The site on the bacterial transcription antitermination factor NusB posed a mixed chemical problem. Its helices placed aliphatic and aromatic side chains among several lysines and a glutamate, so a partner had to cover nonpolar surface without stranding charged groups away from water. The starting binder was a helical minibinder of 77 residues. All structures and binding outcomes described here were computed, and none was measured.

Target sequence: MDKKQARRESRITAIQAFFFYTEREKKIPLQECLKHITREIDHKEAGELVTEILEKAEAHFGKIKLVIKAFATDVAYEKIAPINRAILHLGLTEMKYLETPPVVVINEYIEIAKLFGEEKSAPLINAVLDSYKKELHL

Starting binder sequence: ESLEEFFEEKIEDAKEVLNEEEFEEFLKEMQELMKEFKKKRKKNDDDDDDDEDEKIYKFFKTQFVKILNKIGDSDDQ

Modelled complex:
């Protein structure tokens, strides 16, 4: 698998771990959620990107939640499907805290939403990520 | 619906998710933003233009996110 595909798989793994973490109301430590996900999916190259995204997403969860609520004005945060909340949290986290180019982030997380069968949510995800890109002045 | 209700909602949301130090800075910044918002709203009432109210809320949204980003940057020290 090329490096671009390996990074995409890392983002997918992180989204699954974060989704599980939030579905369990954060009662299971995030690293244990990640162990559960990676034991069932062999991700030998995924470790560094997955770990960094999840650490930053957990550390800044509250601020990222507020950003989502500010830019997703047509839908309440609690009404956004849990998988799409995970996608938004990790996309915003990567854009702000890992400094991945915003165009790359937007493209990657839209493609990942499609892979989870969330094609109808792509406009919401694009709108939130694009609005945040503009506020980062990048 | 009122300006105060809108700011109170954002403050309550932030109180639940920000730590104490972050919340104190957030509240200070929001109080300054609230002053600017009230000043702008008085001018728009004189113009009697409903589209200006929507522009003011969009402006507030961007300033609110700028406040959130500023607070996050203080954690890097």
């Amino acid at each position: 698998m090329d490096k671009k595909q390996a990074r995409r798989e890392s983002r997918i793994t992180a989204i699954q771990a974060f989704f599980f973490y939030t579905e369990r109301e954060k009662k299971i430590p995030l690293q244990e959620c990640l162990k559960h996900i990676t034991r069932e999916i062999d991700h030998k190259e995924a470790g560094e990107l997955v770990t960094e995204i999840l650490e930053k997403a957990e550390a800044h969860f509250g601020k990222i939640k507020l950003v989502i609520k500010a830019f997703a004005t047509d839908v309440a945060y609690e009404k956004i499907a849990p998988i799409n909340r995970a996608i938004l949290h990790l996309g915003l986290t990567e854009m702000k805290y890992l400094e991945t180019p915003p165009v790359v982030v937007i493209n990657e997380y839209i493609e990942i939403a499609k892979l989870f069968g969330e094609e109808k949510s792509a406009p919401l995800i694009n709108a939130v990520l694009d609005s945040y890109k503009k506020e980062l002045h990048l | 619906e009122s300006l105060e209700e809108f700011f109170e909602e954002k403050i309550e949301d932030a109180k639940e998710v920000l730590n104490e130090e972050e919340f104190e800075e957030f509240l200070k910044e929001m109080q300054e933003l609230m002053k600017e918002f009230k000043k702008k709203r008085k001018k728009n009432d004189d113009d009697d233009d409903d589209d200006e109210d929507e522009k003011i809320y969009k402006f507030f949204k961007t300033q609110f996110v700028k406040i959130l980003n500023k607070i996050g940057d203080s954690d890097d020290q």

Each variant was built on the template, meaning the best design up to that point. Target residues are labelled as such, and all others belong to the binder.

## Variant 1: A14S, E22Q, T62Y

One replacement went into each of the three helices. The starting design could not be placed reliably on the target, so the old contacts were unknown. With these replacements, the binder was predicted to hold the target about as firmly as before, and the template stayed.

Y62 lay against target F71, S131 and E135 and hydrogen-bonded to the serine. S14 grazed target L66, while Q22 found no lasting partner. These contacts brought no evident advantage.

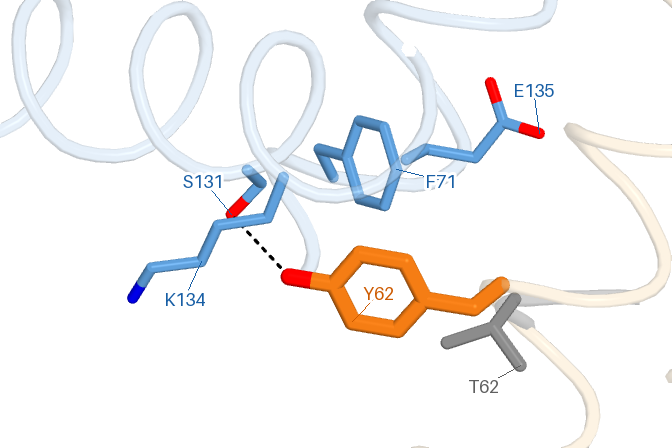
T62Y beside target F71, S131, K134 and E135, with the old side chain in gray, the new one in orange and target residues in blue. The close-ups each come from a single predicted structure, whose polar contacts are dashed; the text counts only contacts that most of the models share.

## Variant 2: A14Y, E22D

A14 in helix 1 became aromatic, and E22 in helix 2 became a shorter acid. Neither had known contacts. For this variant, predicted binding persisted essentially unchanged, and neither replacement was kept. The binder's placement remained too uncertain to interpret.

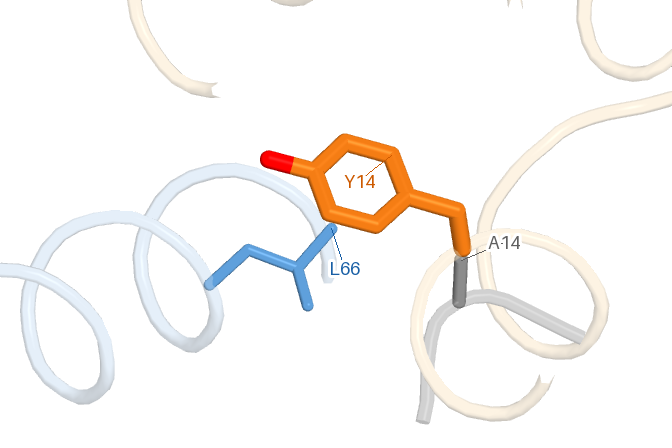
A14Y shown with target L66.

## Variant 3: D13Y, F64W, G72V

Larger side chains replaced D13 in helix 1, F64 in helix 3 and G72 in the following loop, all without established partners. Relative to the template, the set seemed to disfavor complex formation in the model and was dropped. No dependable structure emerged to explain why.

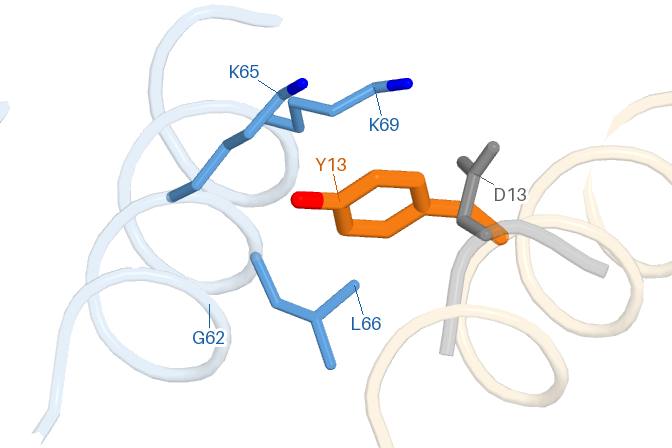
D13Y shown with target G62, K65, L66 and K69.

## Variant 4: V17A, E22R, L68F

These replacements trimmed V17 in helix 1, reversed the charge of E22 and enlarged L68 in helix 3. The old contacts were again unknown. The binder was predicted to hold the target less firmly, so the template stood. Its placement stayed unresolved, and no single replacement could be blamed.

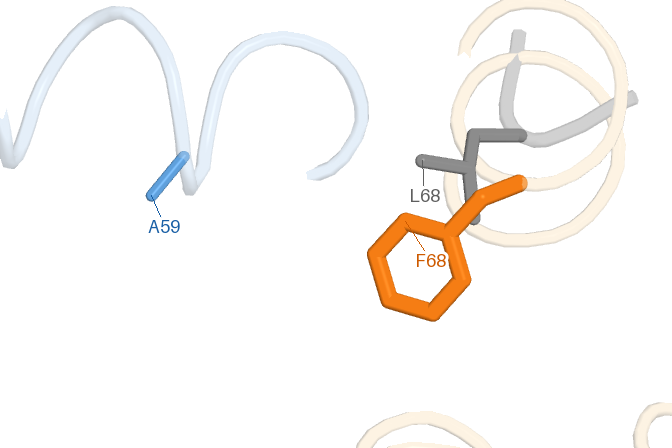
L68F near target A59, with the old binder superimposed on the new pose.

## Variant 5: I71Y

I71, in the loop after helix 3, had no assignable partner and was replaced by tyrosine. For this variant, computed binding improved, and it became the template.

The binder now took a defined position, with a backbone hydrogen bond between Y71 and target K63. The ring showed no steady packing, so it may have helped indirectly, perhaps by altering the loop's preferred shape.

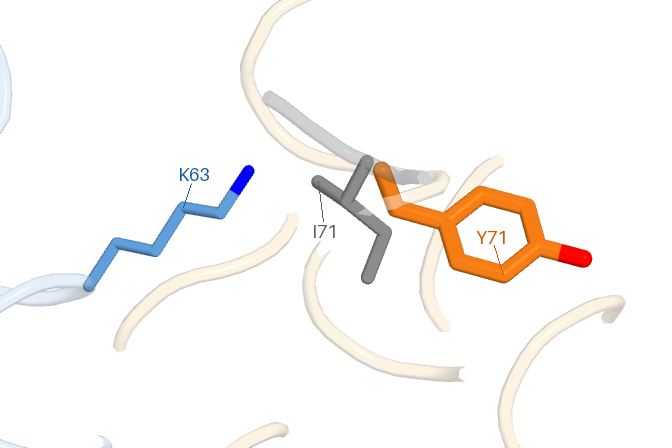
I71Y shown with target K63.

## Variant 6: D13E, K61R

Both replacements conserved charge. D13 had rested on target L66 and formed a salt bridge with target K69, while K61 in helix 3 had touched target T73. Relative to the template, the pair was predicted to favor complex formation and was carried forward.

E13 kept the same partners, and R61 reached target A70 as well as T73, although V65 lost contact with target E135. The longer side chains may have spanned the interface more comfortably, but their effects were not separated.

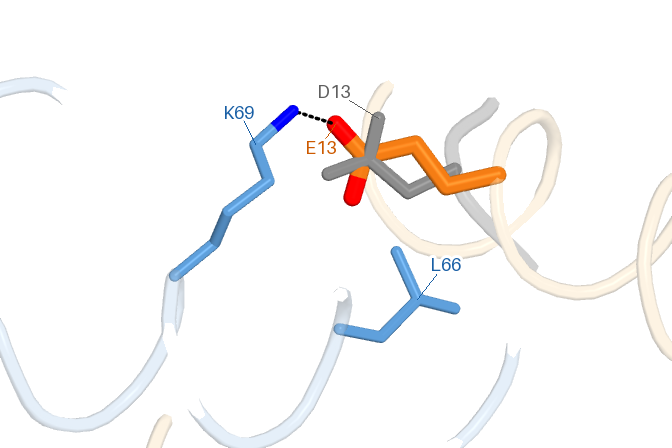
D13E shown with target L66 and K69.

## Variant 7: R61L, N69D, D73E

R61 had lain against target A70 and T73. N69 in helix 3 had a backbone hydrogen bond with target K63, and both touched and hydrogen-bonded to target Y132. In the loop, D73 had paired with target K63 and K96 and hydrogen-bonded to target Y97. With all three replaced, the binder was expected to hold the target about as firmly, and the template stayed.

L61 retained only target A70. D69 gained a salt bridge to target K63, while E73 lost the one to target K96 but kept target Y97. Gains and losses may have cancelled.

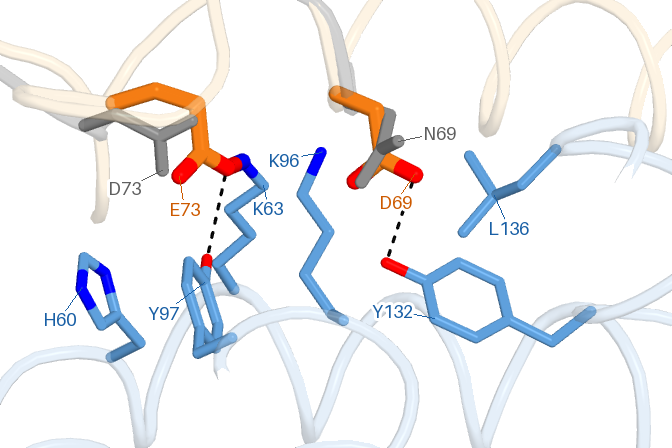
N69D and D73E among target H60, K63, K96, Y97, Y132 and L136.

## Variant 8: E54K, T62I, N69D

All three replacements lay in helix 3. E54 had no stable partner, T62 had touched target E135, and N69 had engaged target K63 and Y132. Modelled binding improved for this variant, which became the template.

D69 kept the asparagine's contacts, added a salt bridge to target K96 and packed against target K96 and L136. I62 stayed on target E135, and K54 made no steady contact. Elsewhere, K66 reached target E135 and D76 hydrogen-bonded to target H60. An acid beside the target's lysines was a plausible contributor, though N69D was not isolated and had brought no net gain in variant 7.

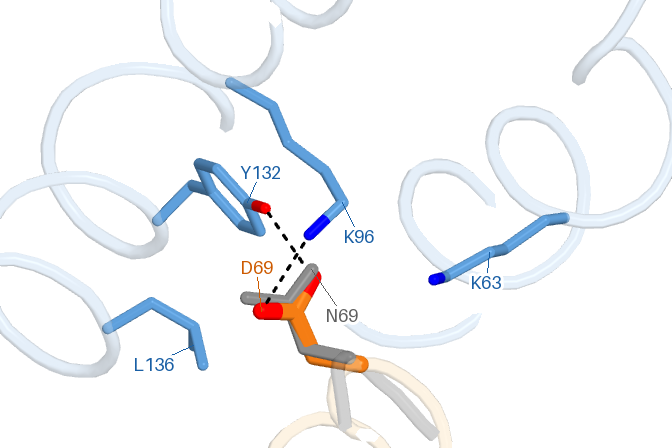
N69D shown with target K63, K96, Y132 and L136.

## Variant 9: D69N, D76N

Two acids became amides. D69 had formed a salt bridge with target K96, and loop residue D76 had one with target K56 plus a hydrogen bond to target H60. Relative to the template, the pair seemed to strongly disfavor the computed complex and was discarded.

N69 still hydrogen-bonded to target K63, K96 and Y132, but the ion pair was gone, and N76 had no lasting contact. Since size hardly changed, lost charge was the likely cause, with each position's share unknown.

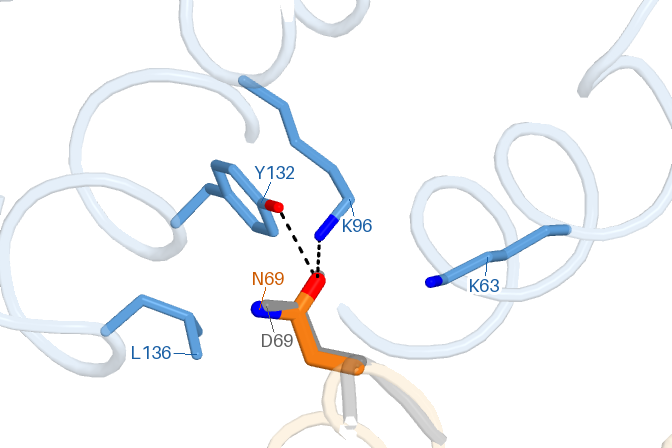
D69N shown with target K63, K96, Y132 and L136.

## Variant 10: D73E

D73, which bridged target K63 and K96 and both touched and hydrogen-bonded to target Y97, was lengthened by one methylene. With D73E, the binder was predicted to hold the target less firmly, and aspartate stayed.

E73 kept the salt bridges but lost target Y97. D69 also lost its backbone hydrogen bond with target K63, and D76 its polar links to target K56 and H60. In this template, the extra length apparently unsettled the surrounding network.

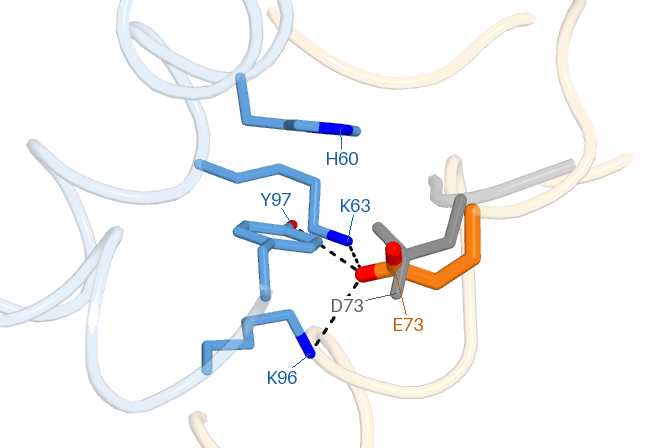
D73E shown with target H60, K63, K96 and Y97.

## Variant 11: L68D, D69I, D73L

L68, which had packed against target K63 and L66, became acidic. D69 and D73, both paired with target K96, became hydrophobic. Predicted binding deteriorated sharply for this variant, and it was set aside.

The binder no longer had a reliable position. Putting charge against nonpolar surface while depriving the lysines of their partners probably inverted the pattern that suited the site.

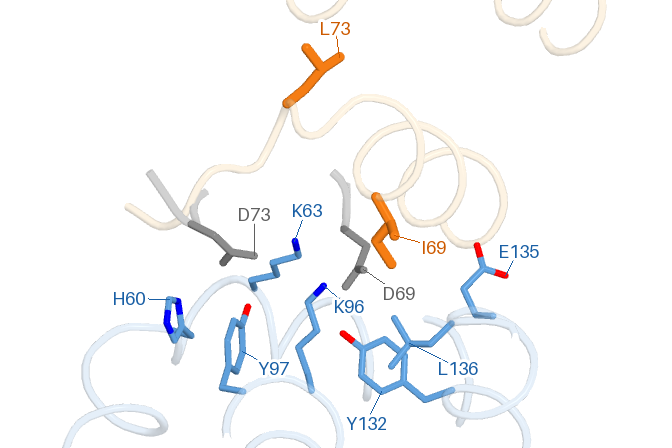
D69I and D73L among target H60, K63, K96, Y97, Y132, E135 and L136.

## Variant 12: E13K, D73Y

E13 had contacted target L66 and K69, and D73 had engaged target K63, K96 and Y97. Relative to the template, replacing them with lysine and tyrosine was predicted to disfavor complex formation greatly. Neither was kept.

No trustworthy arrangement emerged. Repulsion between K13 and target K69, loss of the loop's salt bridges, or both could have been responsible.

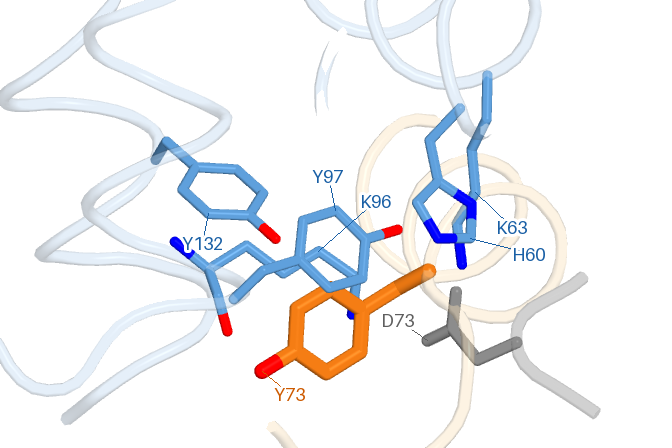
D73Y with target H60, K63, K96, Y97 and Y132, the variant superimposed on the earlier design's pose.

## Variant 13: L68I

L68, lying against target K63 and L66, was exchanged for its isomer. With L68I, the modelled binder held the target less firmly, so leucine remained.

I68 touched the same residues, but V65 lost target Y132. Branching closer to the backbone may have shifted how helix 3 sat on the target.

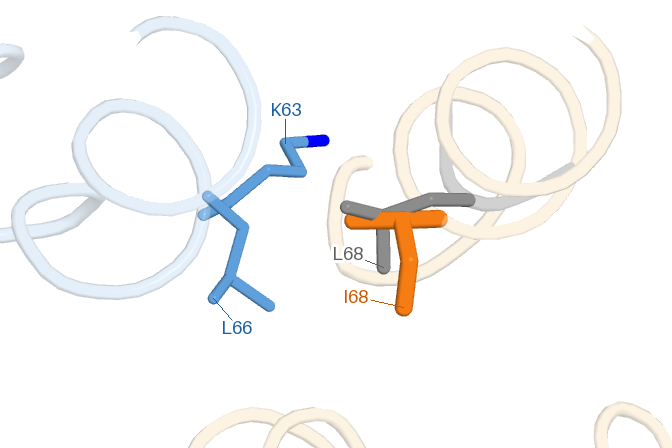
L68I shown with target K63 and L66.

## Variant 14: V65A

V65 in helix 3 had nestled among target V67, F71, Y132 and L136. For the V65A variant, computed binding deteriorated severely, and valine was retained.

A65 only brushed target A70 and F71. I62 gained target F71, but R61 lost its packing on target A70, F64 lost target L66, and D76 lost its salt bridge to target K56. Removing two methyl groups probably underfilled a hydrophobic patch that positioned the wider interface.

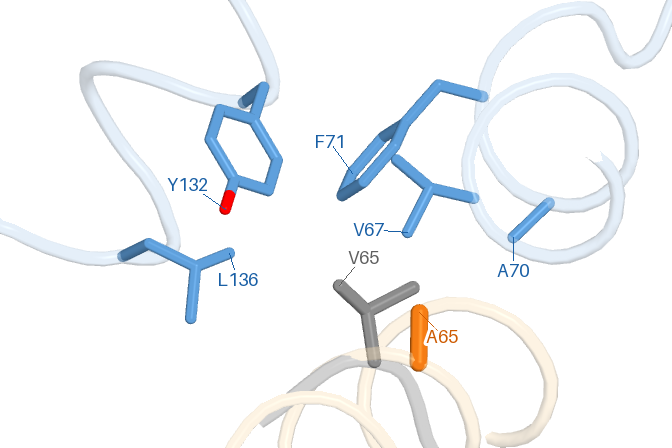
V65A among target V67, A70, F71, Y132 and L136.

## Variant 15: E1Q

The N-terminal E1, without a steady target partner, became glutamine. Relative to the template, E1Q seemed to favor complex formation in the prediction and was carried forward. Q1 had no steady partner either, so the contacts did not explain the gain.

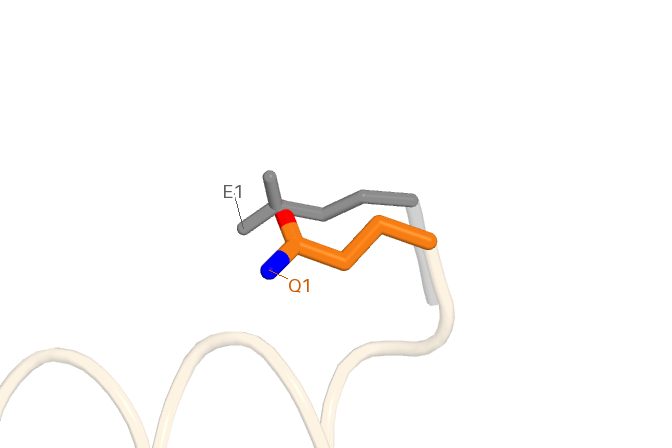
E1Q, with no target residue near enough to be drawn.

## Variant 16: I11M, R61L, F64Y

I11 in helix 1 had no lasting contact. R61 had touched target A70 and T73, hydrogen-bonding to the alanine's backbone, and F64 had rested on target L66. With the three replacements, the binder was predicted to hold the target more firmly and became the template.

M11 remained uninvolved, L61 packed against target A70, and Y64 only skimmed target L66, while D73 gained contact with target H60. The replaced residues made fewer contacts overall, leaving the source of the gain unclear.

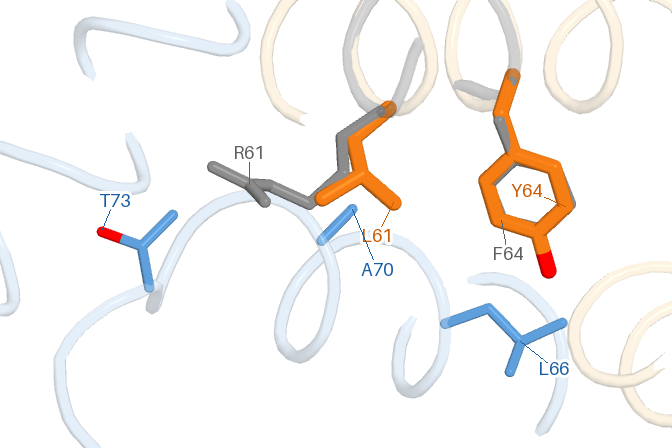
R61L and F64Y shown with target L66, A70 and T73.

## Variant 17: F59K, Q63E, D73E

F59 and Q63 in helix 3 had no stable partners, whereas D73 had engaged target H60, K63, K96 and Y97. For this variant, expected binding persisted about unchanged, and the template stayed.

K59 and E63 made no steady contacts. E73 kept the salt bridges and still touched target Y97, but lost that hydrogen bond and the contact with target H60. The remaining tyrosine contact or the other sequence differences may have softened the penalty seen in variant 10.

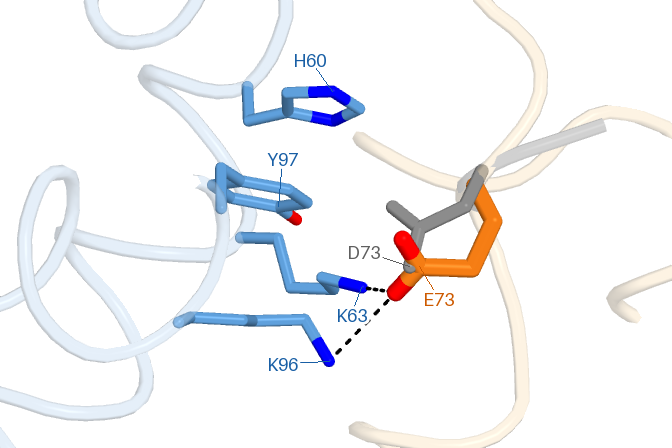
D73E beside target H60, K63, K96 and Y97.

## The resulting design

The best design was variant 16, carrying E1Q, I11M, D13E, E54K, K61L, T62I, F64Y, N69D and I71Y. It was predicted to bind far better than the start, with a confidently modelled interface.

Final binder sequence: QSLEEFFEEKMEEAKEVLNEEEFEEFLKEMQELMKEFKKKRKKNDDDDDDDEDKKIYKFFLIQYVKILDKYGDSDDQ

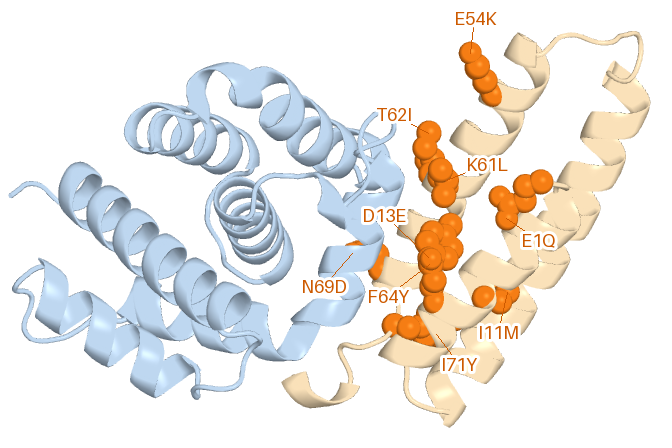
The whole final complex, with the target in pale blue, the binder in pale orange and side chains that differ from the start as orange spheres.

## What the target wanted

The predictions favored a hydrophobic face on helix 3. Its center was V65, against target V67, F71 and Y132, supported by L68 on target K63 and L66. L61, I62, K66 and V17 extended the packing, though their individual value was untested.

Around that face, the predictions favored acids opposite lysines: E13 at target K69, D69 at target K96, D73 at target K63 and K96, and D76 at target K56. The three aspartates also hydrogen-bonded to target Y132, Y97 and H60, respectively. In the loop, tyrosine was preferred to isoleucine at position 71, and backbone hydrogen bonds tied Y71 and G72 to target K63 and H60.

The predictions disfavored alanine at position 65, isoleucine at position 68, and combinations that neutralized or reversed the interface acids. Glutamate at position 73 was at best tolerated alongside other replacements, so the favored binder matched this site in side-chain length and shape as well as in charge.